# Shaping a nanobody against a Klebsiella minor capsid protein

How does a binder hold a surface where greasy patches, exposed backbone and acidic side chains lie side by side? That is the problem posed by this site on a minor capsid protein from Klebsiella. Nonpolar groups need covering, while polar groups that give up water need new partners. Our binder is a nanobody, and every structure and binding effect described here is computed, with nothing measured in a lab.

The target, possibly one domain of the full protein: MIVEQFATLLEKKGVGKVGKTIFANAMGAEVKSGVMVVTTGIEIDGDLHDFYQDNMIVVVRDASIGAAMKRADLIMAALPMWDEEEAGVRFRYVRPLNLPTLFPKNDASLFEVGISVEFAAHLL

The starting nanobody: QVQLVESGGGLVQAGGSLRLSCAASGSISNVYLEGWYRQAPGKQRELVATIIIGGKIIYADSVKGRFTISRDNAKNTVYLQMNSLKPEDTAVYYCRHVGLDDGDLEPYWGQGTQVTVSS

Predicted complex (target, then binder):
């Protein structure tokens, strides 16, 4: 929920393709070029609510710094989002908390770039 | 494969303090999120405190000013200092980690450590 709708909005904004280069909640080692989105997991306790405020982590992976930063720039260009709807979720806002942050390449010689975002969303 | 080992839970009187530790072992390279979550009986698991990209720290409103999260990079260990404990803090506390493990990027959870605050 919510993370999947955000992934679809990123696809619509030209960041990639859900299920091929955009993944919700996990991204396996076989993915050499892609983006993962996951929540930090701040949940409102109690009954299911129709409004949530939380953070998400966006991680871009690629074989070159240039390709990783290019996709990160596409993500930044798609932000902030204001009053965007997708499949029963209305994002009041999604906005970045940091500029794209490059991490050292992993054991498979891939580069990763991280972006944290904050959001508020209504479940419709 | 990353393993998360939690310690430091126990029984404490209201107003007391505890320090939880979460030691991560295995092959860890990029760390995107580390933190503490808790689950009380009959409730959903909730965030307590996390360190996210850029070193930004997020606390639940219910623990701000009382709990402090910190990291010892040399020991690859994350701590939760819990002060001024209340009975409402009684829960199983779970460590969470999102980072690289041999090319897989996914969330990991610890086994949990019980914290019980008596009145």
């Amino acid at each position: 929920m919510i993370v999947e709708q955000f992934a679809t909005l990123l696809e619509k904004k030209g960041v990639g393709k859900v299920g091929k280069t955009i993944f919700a909640n996990a991204m396996g080692a076989e993915v050499k070029s892609g983006v993962m989105v996951v929540t930090t997991g701040i949940e409102i306790d109690g009954d299911l609510h129709d409004f949530y405020q939380d953070n998400m982590i966006v991680v871009v992976r690629d074989a070159s710094i240039g390709a990783a930063m290019k996709r990160a720039d596409l993500i930044m260009a798609a932000l902030p989002m204001w009053d965007e709807e997708e499949a029963g979720v209305r994002f009041r806002y999604v906005r970045p908390l940091n500029l794209p942050t490059l991490f050292p390449k992993n054991d498979a010689s891939l580069f990763e770039v991280g972006i944290s975002v904050e959001f508020a969303a209504h479940l419709l | 494969q990353v393993q998360l080992v939690e310690s430091g839970g126990g029984l404490v009187q209201a107003g007391g303090s505890l320090r939880l530790s979460c030691a991560a072992s295995g092959s860890i390279s990029n760390v995107y999120l580390e933190g503490w979550y808790r689950q009380a009986p009959g409730k959903q698991r909730e965030l307590v405190a996390t360190i996210i990209i850029g070193g930004k720290i997020i606390y639940a409103d219910s623990v701000k000013g009382r709990f402090t999260i910190s990291r010892d990079n040399a020991k690859n260990t994350v701590y939760l200092q819990m002060n001024s404990l209340k009975p409402e803090d009684t829960a199983v506390y779970y460590c969470r980690h999102v980072g690289l493990d041999d090319g897989d990027l996914e969330p990991y959870w610890g086994q949990g450590t019980q914290v019980t605050v008596s009145s």

Residues are numbered sequentially along each chain, without an antibody numbering scheme. Each design is made from the best design so far and compared with it.

1. N30Q in CDR1 and R96M in CDR3 together make predicted binding weaker. The binder's N30 rests against target F103 and hydrogen bonds to E112 and the backbone of P104, whereas the longer glutamine keeps only the F103 contact. Binder R96 bonds to the backbone of target T39 and T40, but methionine merely leans on T40. Either loss of hydrogen bonding could be responsible, and both edits are dropped.

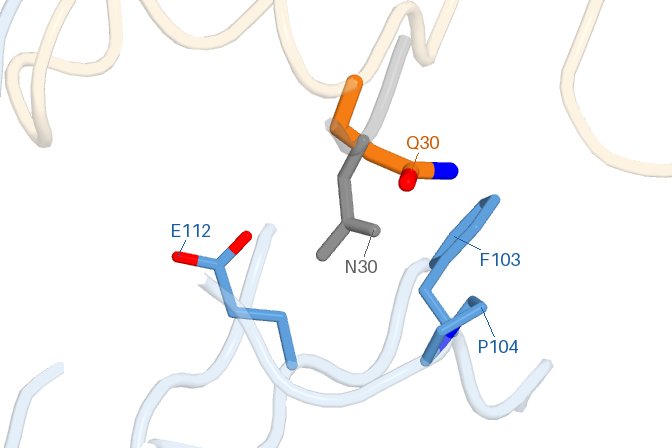
N30Q beside target F103, P104 and E112, with the old side chain in gray, the new one in orange and target residues in blue. The close-ups each come from a single predicted structure, whose polar contacts are dashed; the description keeps to bonds found in a majority of the models.

2. With L105R in CDR3, predicted binding is weaker. The leucine nestles against target M27, M36 and V59 and makes a backbone hydrogen bond with M27. Arginine gives all this up and only grazes target A26, while binder G103 loses its bond to target R61. A charged side chain probably fits poorly in this greasy patch, so leucine stays.

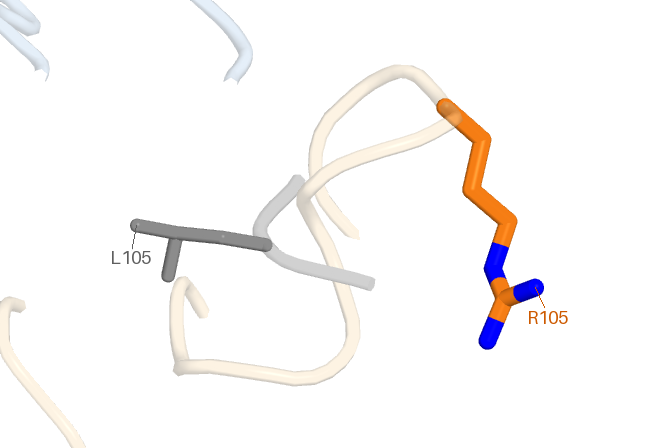
L105R, with the old binder laid onto the new pose and no target residue near enough to draw.

3. Pairing V98I with G103N, both in CDR3, leaves predicted binding weaker. Isoleucine turns a glancing contact with target V38 into a firmer one. Asparagine keeps the bond to target R61 and adds one to N106, but loses the glycine's backbone bond with target A29. The loop may prefer glycine's flexibility, though the pair cannot prove it, and neither edit is kept.

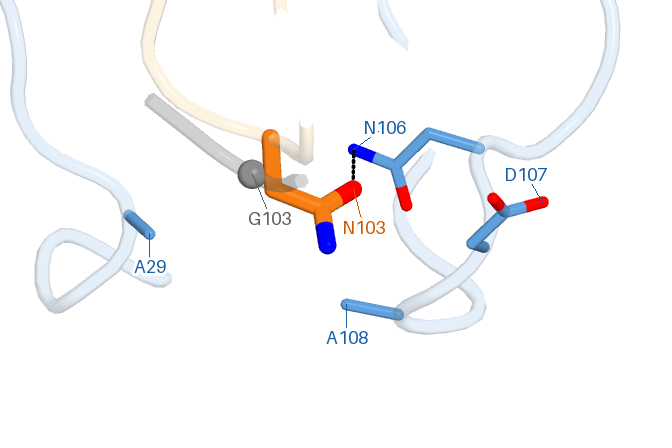
G103N among target A29, N106, D107 and A108.

4. The next design combines I52F in CDR2 with G103L in CDR3, and predicted binding is much weaker. Binder I52 had lain against target I57, and the backbone of binder G103 had bonded to target A29 and R61. The variant cannot be placed reliably, so its contacts are unknown. Both edits add bulk, making crowding a plausible cause, and both are discarded.

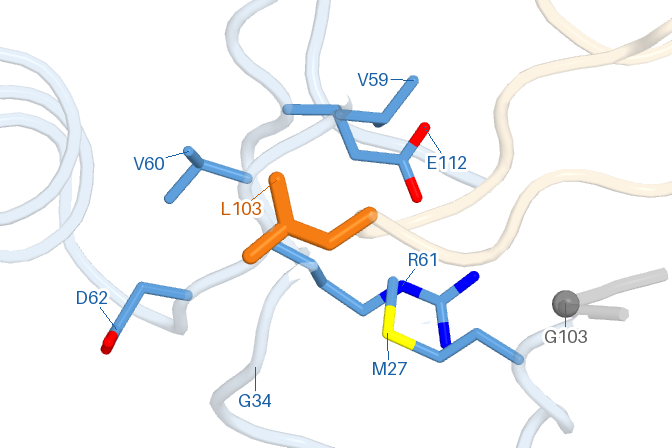
G103L laid onto the earlier design's pose, near target M27, V59, R61 and E112.

5. N30Y in CDR1 makes predicted binding much weaker, and no dependable bound arrangement emerges. The asparagine fits against target F103 while bonding to P104 and E112. A large ring probably cannot reproduce that compact polar geometry. This edit comes alone, so it directly supports keeping N30.

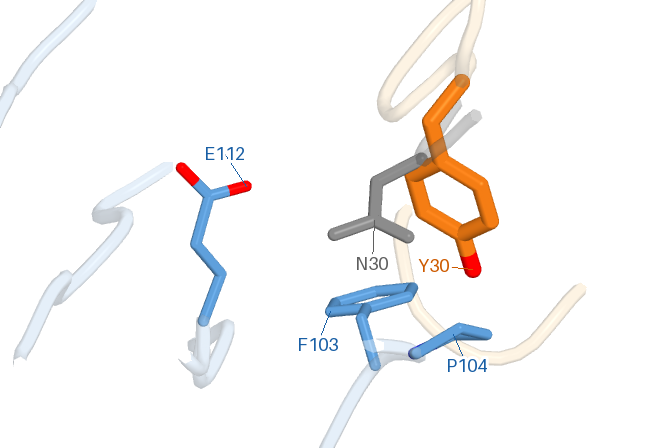
N30Y next to target F103, P104 and E112.

6. When N30Q is joined by Y32I, also in CDR1, predicted binding is much weaker, and the binder's placement is again uncertain. The original tyrosine covers target V59, F103 and E112, and both original residues hydrogen bond to E112. Removing the ring while lengthening its neighbor may disrupt this shared foothold. Neither edit carries forward.

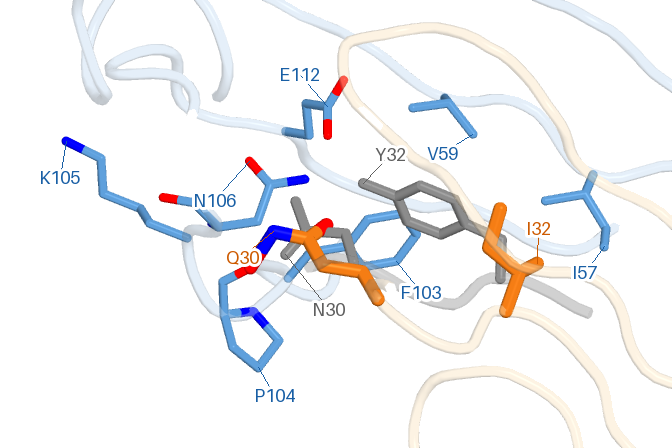
N30Q and Y32I, with target residues including V59, F103, P104 and E112.

7. For D104A in CDR3, predicted binding is stronger. The aspartate bonds to the backbone of target A29 but also sits close to the negative charge of target E30. Alanine only brushes target M27, G28, A29 and R61. Relief from repulsion appears to outweigh the lost bond, even though binder N30 also lets go of target P104. This becomes the best design so far.

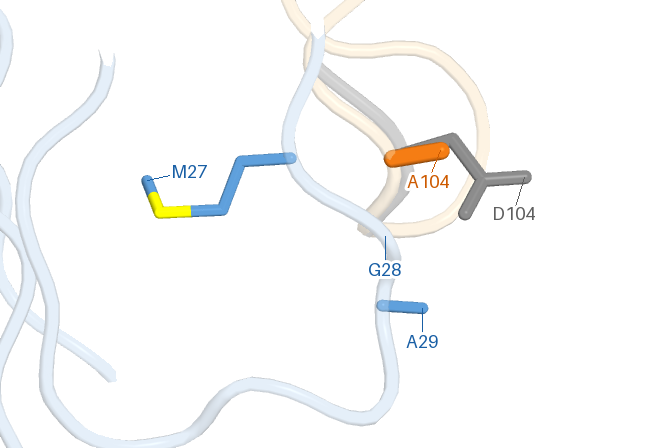
D104A alongside target M27, G28 and A29.

8. Y32F in CDR1 and I53V in CDR2 together make predicted binding stronger. Phenylalanine still covers target V59, F103 and E112, without the hydroxyl's bond to E112. Valine stays on target G114, trades T101 and I115 for F103, and makes a backbone bond to S116. Binder N30 also regains its bond to target P104. The smaller side chains may let the loops settle more snugly, though the credit cannot be divided. Both edits are kept.

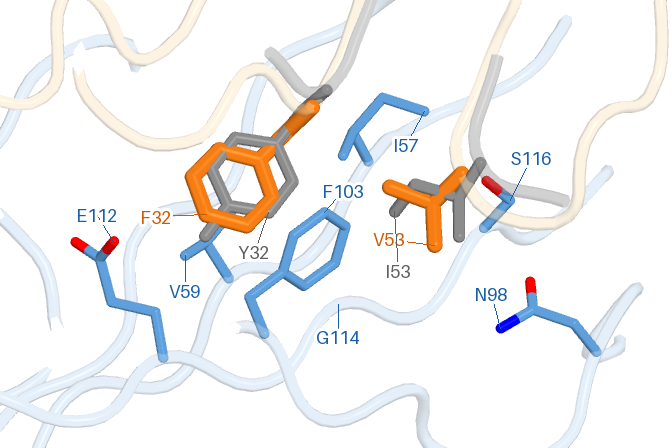
I53V and Y32F, with target residues including V59, F103, E112, G114 and S116.

9. Predicted binding is much weaker with I28R in CDR1 and L105A in CDR3. Arginine, like the isoleucine it replaces, only skims target D107 and forms no salt bridge. Alanine preserves the backbone bond to target M27 and contacts with M27 and M36, but falls short of V59 and R61. An underfilled patch is the likelier explanation, although I28R may contribute. The pair is set aside.

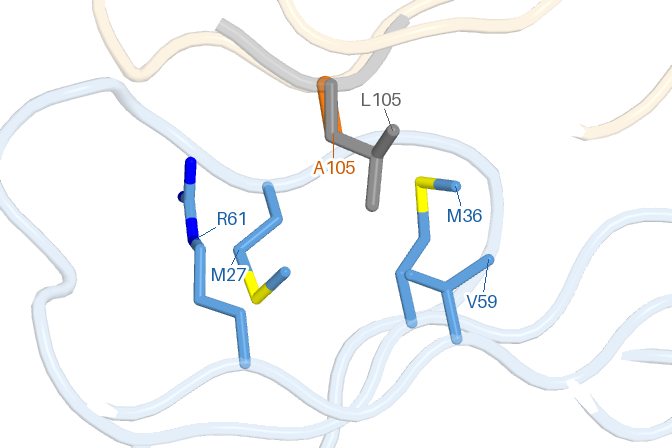
L105A facing target M27, M36, V59 and R61.

10. Two CDR2 edits, I52T and K56F, leave predicted binding much weaker. Binder I52 lies against target I57 and S116, while the smaller, polar threonine retains only a faint touch on S116. Phenylalanine gains a contact with target L97, which the lysine hardly reached. That gain may be too little to repay the lost cover over target I57, and both edits are dropped.

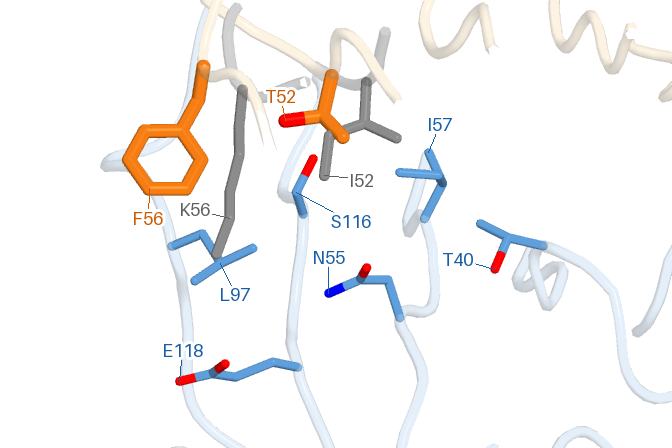
I52T and K56F, with target residues including I57, L97, S116 and E118.

11. I58K in CDR2 gives much weaker predicted binding. The isoleucine rests on target N55, and lysine exchanges that contact for a salt bridge with target D54. A charge pair at the edge of an interface competes with water, so it may be worth less than close nonpolar contact. Isoleucine stays.

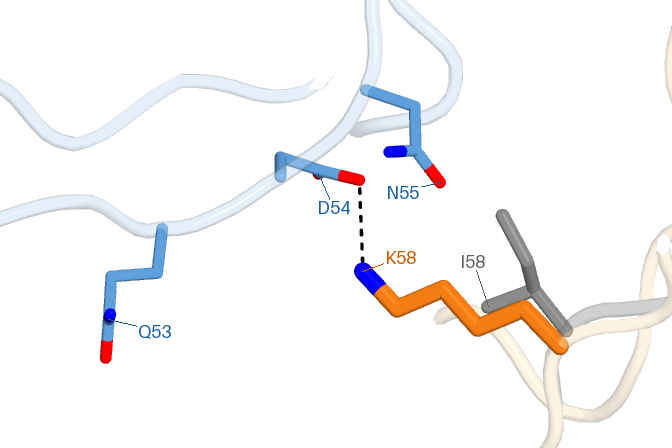
I58K near target Q53, D54 and N55.

12. With E106F and P107N at the end of CDR3, predicted binding is much weaker. The glutamate had only grazed target N25 and A26, and phenylalanine finds no lasting partner. Asparagine brushes target N25, as proline did, along with V38. These light contacts do not explain the drop, though losing proline's rigidity might matter. Neither edit is retained.

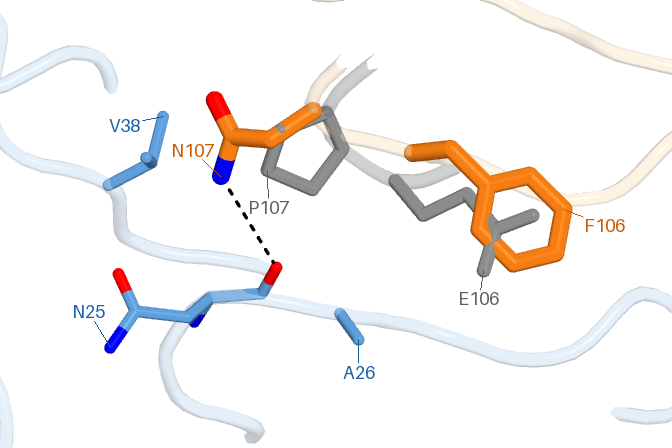
P107N and E106F by target N25, A26 and V38.

13. Combining I28T in CDR1 with D102T in CDR3 makes predicted binding much weaker. Position 28 loses its faint contact with target D107. Threonine at 102 removes a negative charge near that same aspartate and just reaches target A29. Elsewhere, binder I52 and I58 come away from target I57 and N55, suggesting a wider shift that outweighs any relief from repulsion. Both edits are discarded.

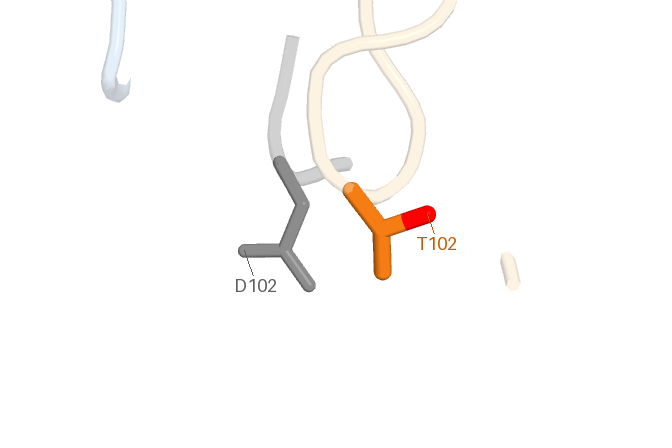
D102T, with no target residue close enough to be drawn.

14. After S29T in CDR1, predicted binding is about the same. Threonine's extra methyl group firms up the serine's light contacts with target N106 and D107, while framework residue R45 loses touch with target I42. There seems to be room here but little to gain, so serine remains.

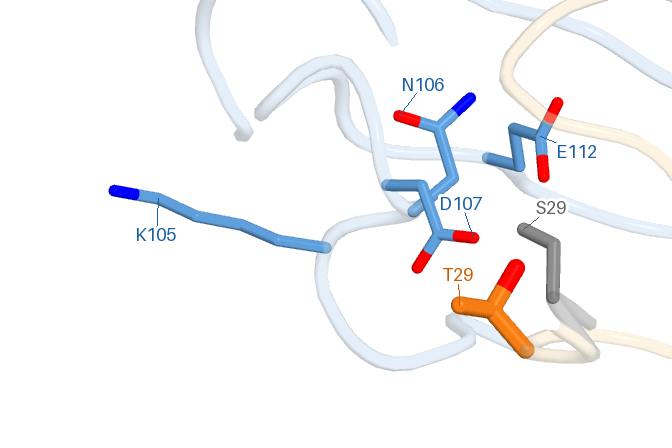
S29T beside target K105, N106, D107 and E112.

15. K56I in CDR2 and L100T in CDR3 together give stronger predicted binding. Isoleucine settles against target L97, which lysine scarcely reached. Binder L100 by now has no stable contact, whereas threonine meets target N106 and hydrogen bonds to E112. The backbone of binder D102 also bonds to target D107, although binder D101 comes near that like charge. Each new side chain seems to match its surroundings, one greasy and one polar, but neither is tested alone. Both join the best design so far.

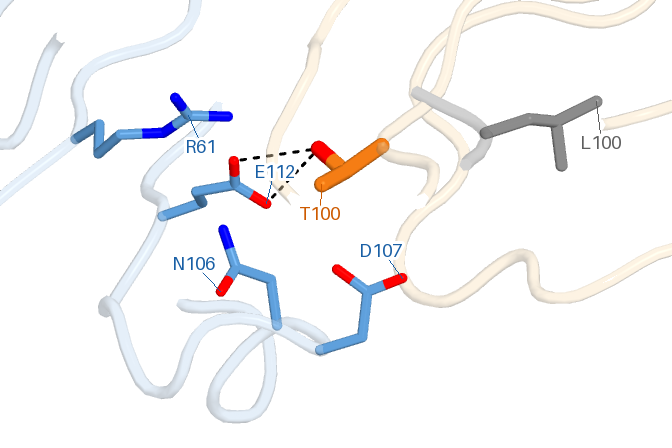
L100T among target R61, N106, D107 and E112.

16. With I52L in CDR2 and L105I in CDR3, predicted binding is essentially unchanged. Leucine at 52 keeps target N55, I57 and S116 and adds T40. Isoleucine at 105 keeps the backbone bond to target M27 and contacts with M27, M36 and V59, and adds R61. Both sites appear to tolerate a similar-sized aliphatic side chain, but the edits are not adopted.

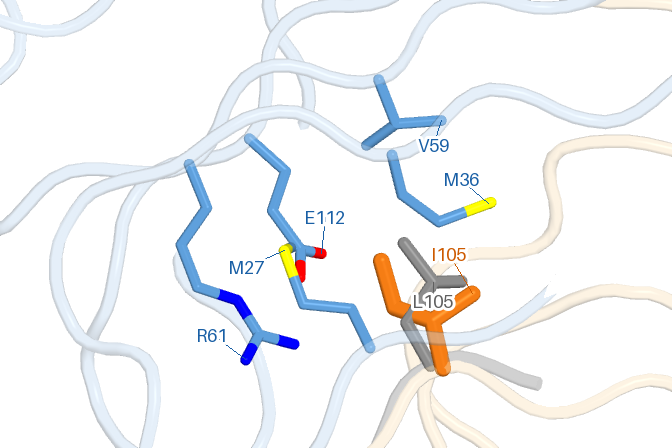
L105I against target M27, M36, V59, R61 and E112.

The overall best is design 15, which carries Y32F, I53V, K56I, L100T and D104A. Its predicted binding is much stronger than that of the starting nanobody, and its interface is modelled with confidence.

Its sequence: QVQLVESGGGLVQAGGSLRLSCAASGSISNVFLEGWYRQAPGKQRELVATIIVGGIIIYADSVKGRFTISRDNAKNTVYLQMNSLKPEDTAVYYCRHVGTDDGALEPYWGQGTQVTVSS

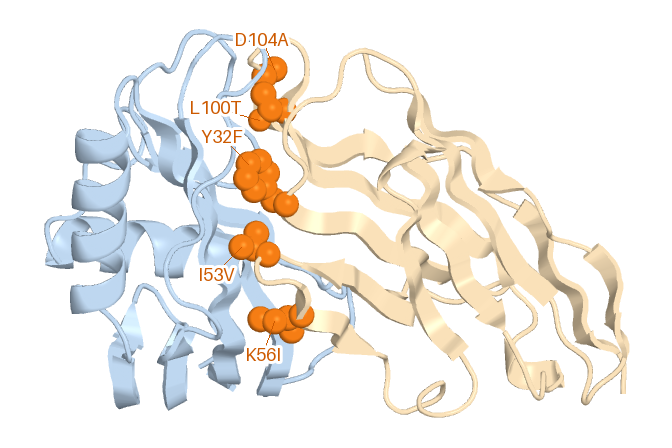
The final complex, with the target in pale blue, the binder in pale orange and side chains that differ from the start as orange spheres.

So what does this target want? The predictions favor medium-sized aliphatic side chains at binder position 105, over target M27, M36 and V59, at 52, over target I57, and at 58, against target N55. They favor an aromatic ring at 32 across target V59 and F103, with a compact asparagine at 30 bonding to target P104 and E112. With evidence only from paired edits, they also favor valine at 53, isoleucine at 56 by target L97, threonine at 100 by target E112, and keeping R96 and G103 for their hydrogen bonds.

At binder position 104, near target E30, the predictions prefer neutral alanine to aspartate, though removing an acid does not help in the design with D102T. They argue against placing a charge at 58 or 105, enlarging 30 or 103, and shrinking 52 or 105. A new salt bridge or extra contact is a doubtful trade if it displaces something that already fits.